Q: The target is a SnoaL-like domain-containing protein from Actinomycetes, possibly a single domain of it: MSNKDVVAGFFAAGEADDVAAAIAHFAEDGVWIAAEGPEPGTTYRKPAMSELLTKLITVRKEYEAKGVKIAYGDLVEAGDKVYLEIVISLDGKVLDRSVDVFTVVDGRIAVKDVYRKA

The starting nanobody, numbered sequentially along its chain, is: EVQLVESGGGLVQAGGSLRLSCVASGIDFFVALLAWYRQPPGNERDWVATIYFISTNYADSVKGRFTVSRDNAKNTLYLQMNSLEPEDTATYYCWDFLNDIWGQGTLVTVSS

Co-folded model of the target and the binder:
Amino acid sequence: MSNKDVVAGFFAAGEADDVAAAIAHFAEDGVWIAAEGPEPGTTYRKPAMSELLTKLITVRKEYEAKGVKIAYGDLVEAGDKVYLEIVISLDGKVLDRSVDVFTVVDGRIAVKDVYRKA
Amino acid sequence: EVQLVESGGGLVQAGGSLRLSCVASGIDFFVALLAWYRQPPGNERDWVATIYFISTNYADSVKGRFTVSRDNAKNTLYLQMNSLEPEDTATYYCWDFLNDIWGQGTLVTVSS
């Protein structure tokens, strides 16, 4: 299973609303680093990242129901990294552009590092 | 109960600066899509700026002069307004996209 397949599995589980399965793709000591907060960003470990993902799934479904569009780019693998561009828009206006950078080690996500264009 | 409360409006001379605040309660502020709008006297509400996480977007008329920001610890949205012009005179509102809730507004008057 490629590093891209691990990351794709994380997103597929999230799309299926299976927070436990999605978070199981992270290593036990894996981290999710937000774009916000002091350097390197607000950092979430497994219990906190499960709460974050639950919140994000709920809010994104509500936003989509009100016309927000989420465009996922192709997963790009380079060494132990997997890159994903995401564009969020409403009524043809771009609201957010971001890049998720995943570090995958031994078939598990060690780091999900989120970059957002200000 | 979702509530947004704007403050910081007032009378300011052209070329001056003013910072507006919007304190939010009853919303999940961290993930909120929030905006500033303004209503000039006798006119419709006009979009000013939007913020989602740290991503910001501005109306052309305010780019380079206005900066929207947020303090998640204080559940507060800010609008820093610099180089104010008489045309910026309006009641300024904050808005929460998800709940479609507006604050009561804060009046900014820019005199020449």
């Amino acid at each position: 299973m490629s590093n891209k397949d691990v990351v794709a599995g994380f997103f597929a589980a999230g799309e299926a609303d299976d927070v436990a399965a999605a978070i199981a793709h992270f290593a036990e000591d894996g981290v999710w680093i937000a774009a916000e907060g002091p350097e390197p960003g607000t950092t979430y470990r497994k219990p906190a990242m499960s709460e974050l993902l639950t919140k994000l799934i709920t809010v994104r479904k509500e936003y989509e129901a009100k016309g927000v569009k989420i465009a996922y780019g192709d997963l790009v693998e380079a060494g132990d990294k997997v890159y994903l561009e995401i564009v969020i828009s409403l009524d043809g206006k771009v609201l957010d552009r971001s890049v998720d950078v995943f570090t995958v080690v031994d078939g598990r996500i060690a780091v999900k590092d989120v970059y957002r264009k200000a | 109960e979702v509530q947004l409360v704007e403050s910081g409006g007032g009378l300011v001379q052209a070329g001056g600066s003013l910072r507006l605040s919007c304190v939010a309660s009853g919303i999940d502020f961290f993930v909120a899509l929030l905006a500033w709008y303004r209503q000039p006297p006798g006119n419709e509400r006009d979009w000013v700026a939007t913020i989602y996480f740290i991503s910001t977007n501005y109306a052309d008329s305010v780019k380079g002069r206005f900066t929207v920001s947020r303090d998640n610890a204080k559940n507060t949205l800010y609008l820093q307004m610099n180089s104010l012009e008489p045309e910026d005179t309006a009641t300024y509102y904050c808005w929460d996209f998800l709940n479609d809730i507006w604050g009561q507004g804060t009046l900014v008057t820019v005199s020449s």

A: All structures and binding outcomes here are computed rather than measured.

Q: In the binder, CDR1's Leu33 touches target Tyr63 and Leu95, and CDR2's Ile54 touches target Glu36 and Arg116. Should L33V/I54V be considered a gain-of-binding variant?

A: No, it is predicted to lose binding heavily, with no reliable placement on the target. Each mutation removes one carbon, so a side chain may fall short of its partners. The starting design remains the running best.

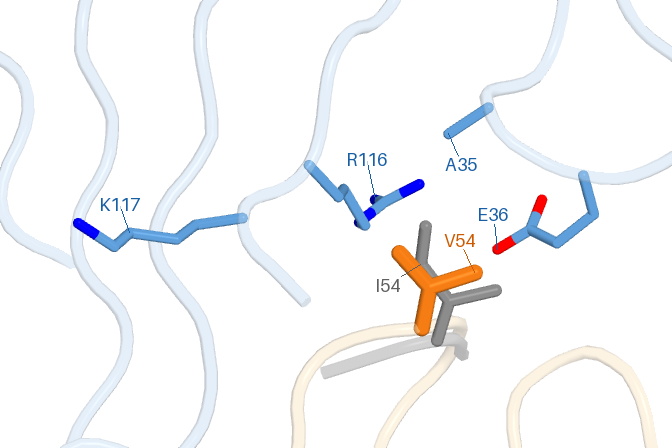
I54V near target Glu36 and Arg116, with the old side chain gray, the new one orange and target residues blue. In every panel, a dashed line is a polar contact in that particular model; the discussion ignores those that don't recur across predictions.

Q: Val31 in CDR1 lies against target Lys55 and Val59 and makes a backbone hydrogen bond with Tyr63. Is V31L, joined by serine in place of Ile54, a gain or a loss as V31L/I54S?

A: Seemingly neither; a predicted wash, so the running best stands. Leu31 keeps those contacts and adds target Leu56, while Ser54 trades isoleucine's packing for a backbone hydrogen bond with Glu36. Position 54 apparently need not be hydrophobic.

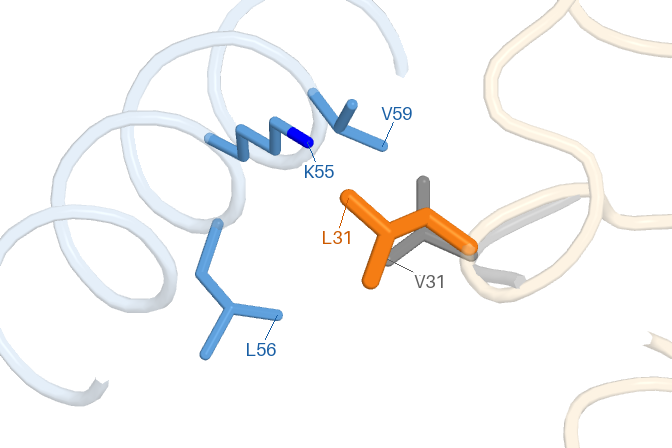
V31L beside target Lys55, Leu56 and Val59.

Q: Ala32 in CDR1 grazes target Tyr63, and Phe97 in CDR3 nestles against target Tyr63, Lys66, Val68 and Leu90. What is the expected affinity change for A32I/F97Y?

A: A large predicted decrease, with no convincing complex. Tyrosine may push a hydroxyl into a mostly nonpolar site, or isoleucine may crowd CDR1.

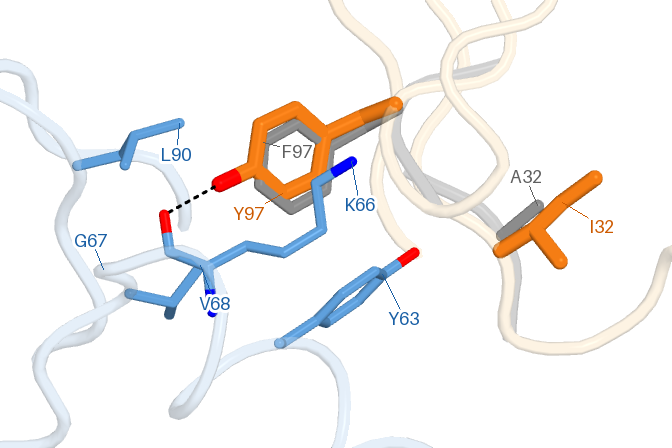
F97Y and A32I near target Tyr63, Lys66, Val68 and Leu90.

Q: L33Y/Y52F changes Leu33, next to target Tyr63 and Leu95, and CDR2's Tyr52, which meets target Tyr63, Ile88 and Asp96. Does it gain binding?

A: No, predicted binding is neutral, and neither mutation is kept. Tyr33 preserves leucine's contacts, including a backbone hydrogen bond with Tyr63. Phe52 adds Leu95, while binder Ser55 loses its packing against Asp96. The hydroxyl at 52 looks dispensable.

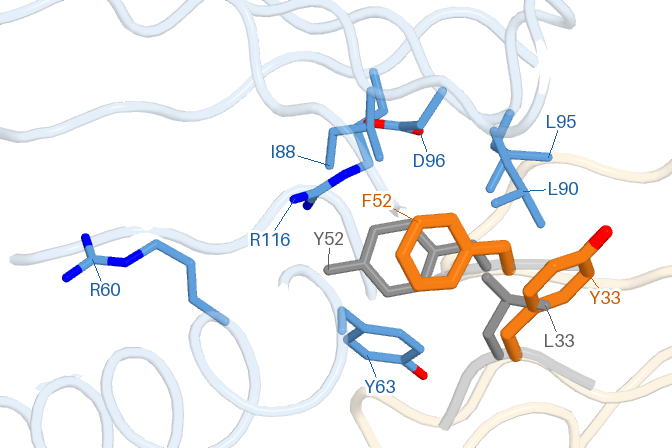
Y52F and L33Y among target Tyr63, Ile88, Leu95 and Asp96.

Q: In CDR2, Thr50 brushes target Leu95, Ser55 hydrogen-bonds to Asp96 and the Lys117 backbone, and Asn57 to the backbone of Val94 and Leu95. Is T50I/S55Y/N57W a gain or a loss, in your view?

A: Seemingly a severe loss, since the prediction finds no dependable binding position. Replacing three small polar residues with bulkier ones may disrupt hydrogen bonding along this target strand, though none can be singled out.

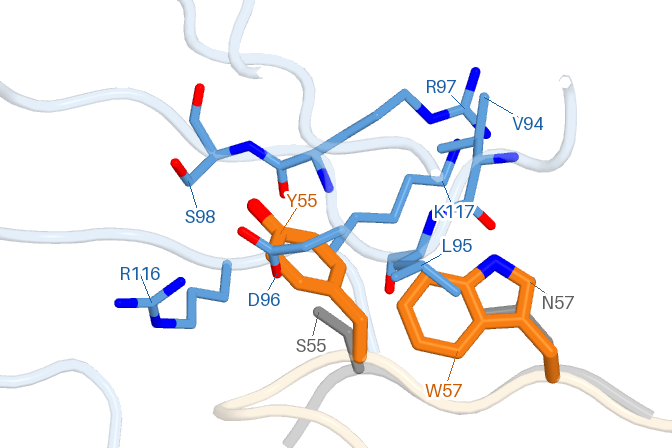
S55Y and N57W laid onto the earlier design's pose, near target Val94, Leu95, Asp96 and Lys117.

Q: Asp28 in CDR1 forms a salt bridge with target Lys55, and Tyr52 still meets Tyr63, Ile88 and Asp96. What affinity change is expected for D28W/Y52F?

A: A predicted increase, making this the running best. Trp28 gives up the salt bridge but spreads over target Leu52, Lys55, Leu56 and Val59. Phe52 exchanges Tyr63 for Leu95, while binder Ile54 and Ser55 lose their packing against Glu36 and Asp96, respectively. Y52F was part of a neutral pair earlier, so the likelier cause is tryptophan covering a hydrophobic helix face.

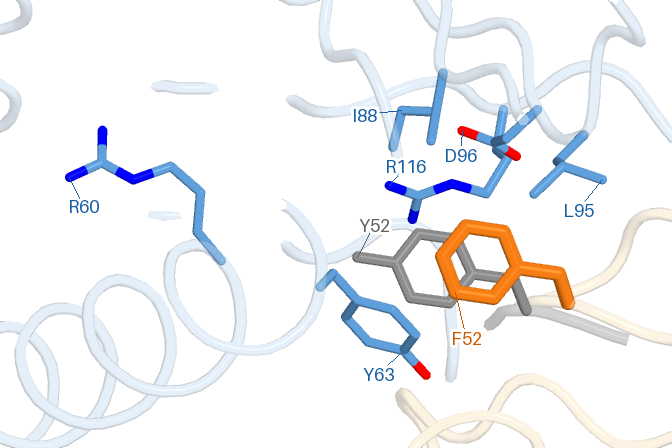
Y52F near target Tyr63, Ile88, Leu95 and Asp96.

Q: In that design, CDR2's Phe53 rests on target Asp96 and Arg116, while Ser55 only skims Leu95, Asp96 and Lys117. Should F53Y/S55R count as a gain?

A: No, modelled binding is about level, so it is set aside. Tyr53 keeps the same partners. Arg55 reaches Val94 and Leu95 but comes close to target Arg97, where repulsion between positive charges may offset the extra contact.

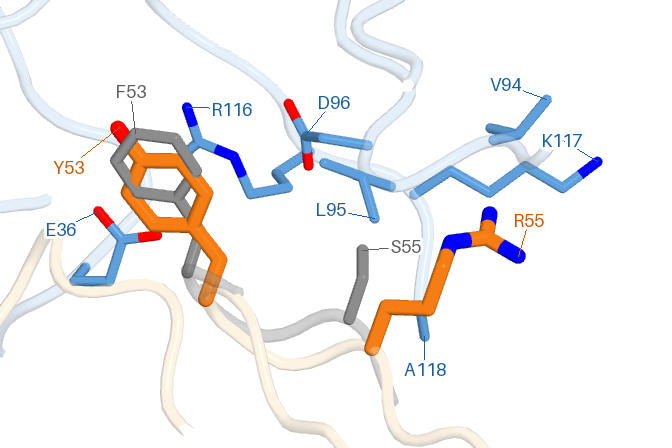
S55R and F53Y near target Val94, Leu95, Asp96 and Arg116.

Q: Phe30 in CDR1 leans on target Glu36, and Asp100 in CDR3 has no lasting target contact. Is F30N/D100Y a gain or a loss?

A: Seemingly a steep loss, as no credible complex is predicted. Asparagine removes a ring that may both cover Glu36 and brace CDR1. The contacts do not explain any effect of D100Y.

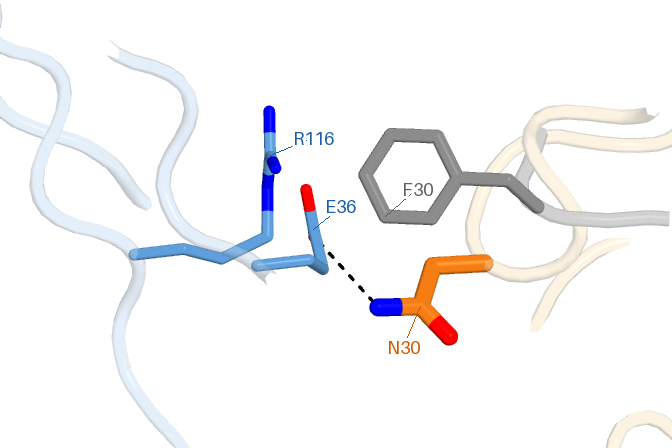
F30N near target Glu36 and Arg116.

Q: Binder Phe52 contacts target Ile88, Leu95 and Asp96, and Phe97 sits against Tyr63, Lys66, Val68 and Leu90. What is the expected affinity change for F52Y/F97W?

A: A large predicted decrease, leaving the binder without a settled position. Tyrosine at 52 was accommodated in the starting design, so suspicion falls on Trp97, whose double ring may be too big for its site.

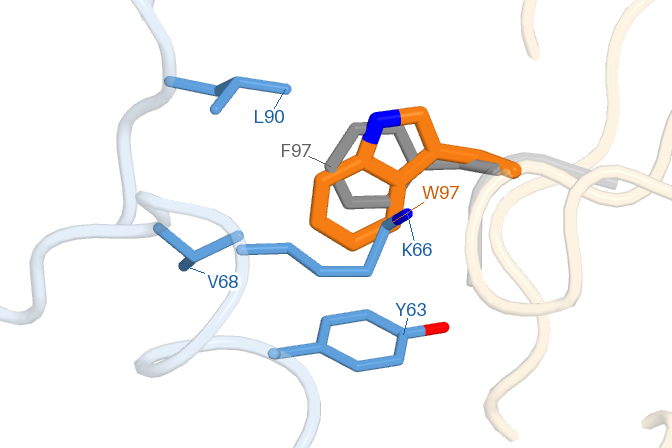
F97W against target Tyr63, Lys66, Val68 and Leu90.

Q: F30N/A32L/L33F alters three CDR1 residues: Phe30 on target Glu36, Ala32 at the edge of Tyr63, and Leu33 against Tyr63. Does it gain binding?

A: No, it is predicted to lose badly, with no trustworthy arrangement of the two proteins. Position 33 accepted tyrosine earlier, so losing Phe30 or enlarging Ala32 seems the likelier trouble, perhaps by reshaping the loop.

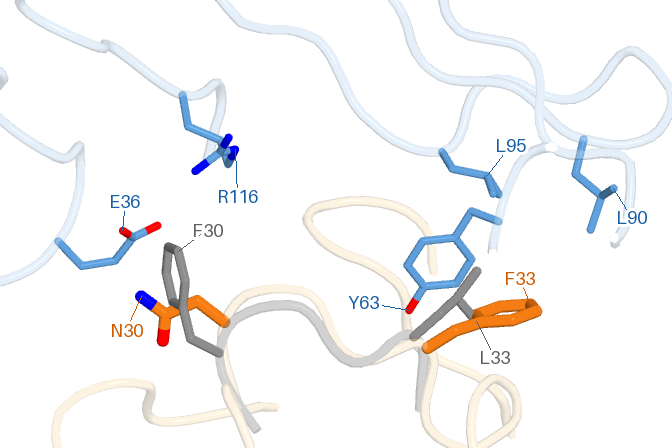
L33F and F30N near target Glu36, Tyr63 and Leu95.

Q: F30N/L33H/L98W again replaces Phe30 and Leu33, along with CDR3's Leu98, which touches target Glu62 and Tyr63. Gain or loss?

A: Seemingly a heavy loss, and the modelled placement is unreliable. Histidine adds polarity and tryptophan adds bulk around Tyr63. F30N is also common to three sharply lower-ranked mutants, though it never appears alone.

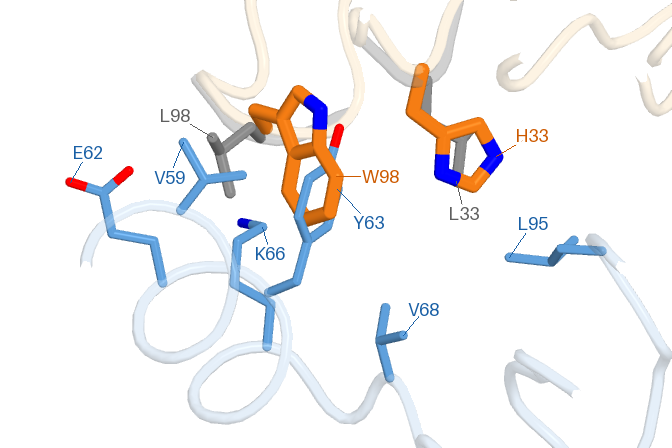
L98W and L33H laid onto the earlier design's pose, near target Glu62, Tyr63 and Leu95.

Q: In the running best, Ile54 touches target Arg116, and Asn57 has no consistent partner. What affinity change is expected for I54K/N57Y?

A: A predicted increase, and both mutations join the running best. Lys54 lies against target Ala118, and Tyr57 hydrogen-bonds to the Val94 backbone. Regaining a bond to that strand may steady CDR2, but the two contributions cannot be separated.

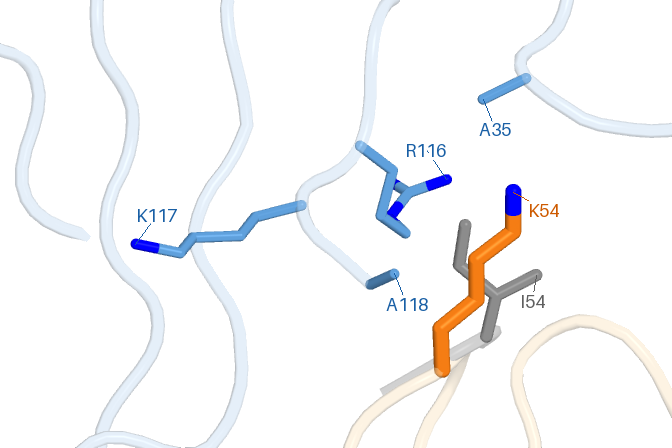
I54K near target Arg116, Lys117 and Ala118.

Q: Binder Ser55 now hydrogen-bonds to the backbone of target Leu95. Phe53 still meets Asp96 and Arg116, and Leu98 meets Glu62 and Tyr63. Is F53Y/S55F/L98F a gain-of-binding variant?

A: No, it is predicted to lose a great deal, yielding no well-defined complex. Tyr53 was tolerated before, which points toward the new phenylalanines. One may upset the hydrogen bond at 55, or the other may crowd the target helix.

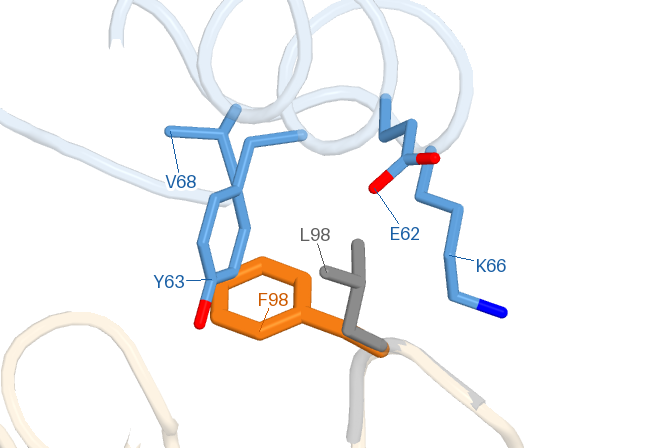
L98F laid onto the earlier design's pose, beside target Glu62, Tyr63 and Lys66.

Q: K54S/S55T/Y57D changes Lys54 on target Ala118, Ser55 bonded to the Leu95 backbone, and Tyr57 bonded to the Val94 backbone. Is it a gain or a loss?

A: Seemingly a gain by prediction, and it becomes the running best. Ser54 keeps Ala118 and hydrogen-bonds to the Lys117 backbone. Thr55 retains its bond while also pressing against Leu95, and Asp57 forms a salt bridge with target Lys93. Short polar residues and a negative charge plausibly suit this lysine-bearing edge, though the credit belongs to the set.

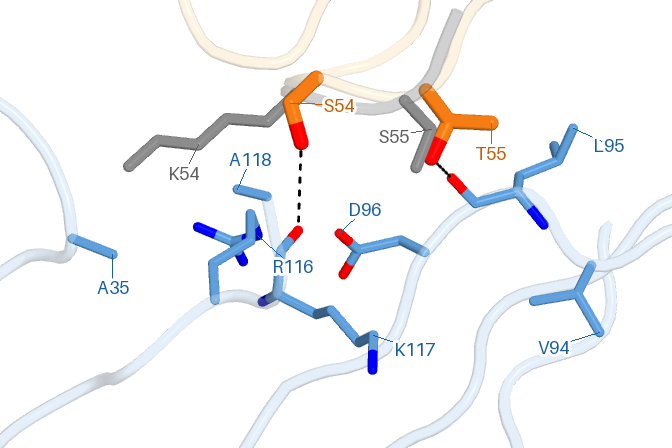
K54S and S55T near target Leu95, Lys117 and Ala118.

Q: Binder Phe52 covers target Ile88, Leu95 and Asp96, and Phe53 covers Asp96 and Arg116. What is the expected affinity change for F52D/F53V?

A: A large predicted decrease, with no believable docking. Both rings disappear, and Asp52 would put a negative charge beside hydrophobic residues and target Asp96, a likely double penalty.

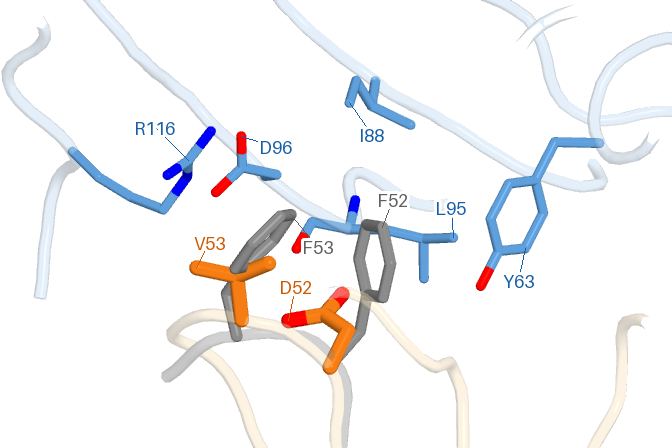
F52D and F53V laid onto the earlier design's pose, near target Ile88, Leu95, Asp96 and Arg116.

Q: Binder Trp28 spans target Leu52, Lys55, Leu56 and Val59, and Leu33 contacts Tyr63. Should W28D/L33Y be considered a gain?

A: No, it loses predicted binding, though the complex holds together. Asp28 recovers the Lys55 salt bridge but abandons the three hydrophobic partners, while Tyr33 keeps Tyr63 and adds Leu95. Since L33Y was in a neutral pair, the result suggests that tryptophan's coverage is worth more than the salt bridge.

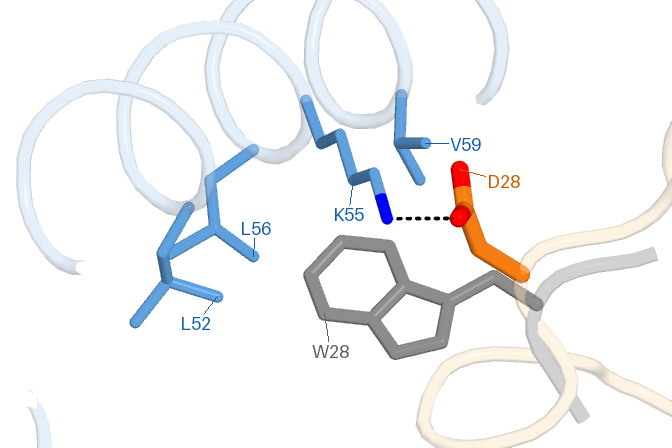
W28D beside target Leu52, Lys55, Leu56 and Val59.

Q: Which design is best overall?

A: The one carrying D28W/Y52F/I54S/S55T/N57D, which is predicted to bind far better than the start, with a confidently modelled interface: EVQLVESGGGLVQAGGSLRLSCVASGIWFFVALLAWYRQPPGNERDWVATIFFSTTDYADSVKGRFTVSRDNAKNTLYLQMNSLEPEDTATYYCWDFLNDIWGQGTLVTVSS

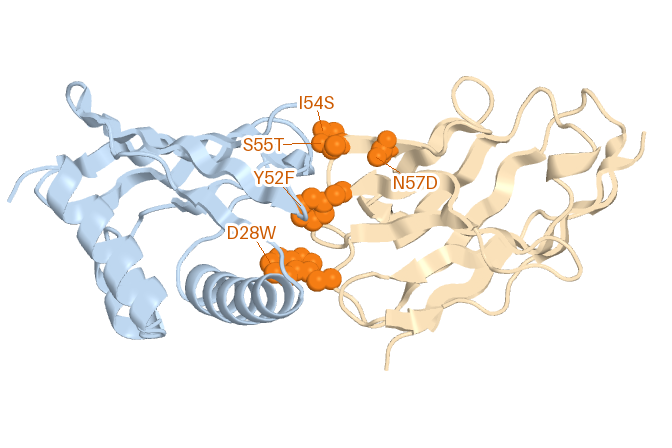
The final complex, with the target pale blue, the binder pale orange and side chains that differ from the start as orange spheres.

Q: What does this target want from a binder?

A: The predictions favor hydrophobic cover on the target's helical surface. Tryptophan at binder position 28 spans Leu52, Lys55, Leu56 and Val59, while Val31, Leu33, Phe97 and Leu98 gather around Tyr63. They also favor keeping aromatic rings at binder positions 30, 52 and 53, facing Glu36, the Ile88 and Leu95 patch, and Arg116, respectively.

Along the target's strand and tail, the preferred combination is small and polar: serine at 54 and threonine at 55 for backbone hydrogen bonds, and aspartate at 57 for Lys93.

They disfavor enlarging Ala32, Phe97 or Leu98, placing an aromatic ring at 55, shrinking Leu33, and removing the rings at 28, 30, 52 or 53. Each warning comes from mutations made in combination, so it marks a risk without proving an individual cause.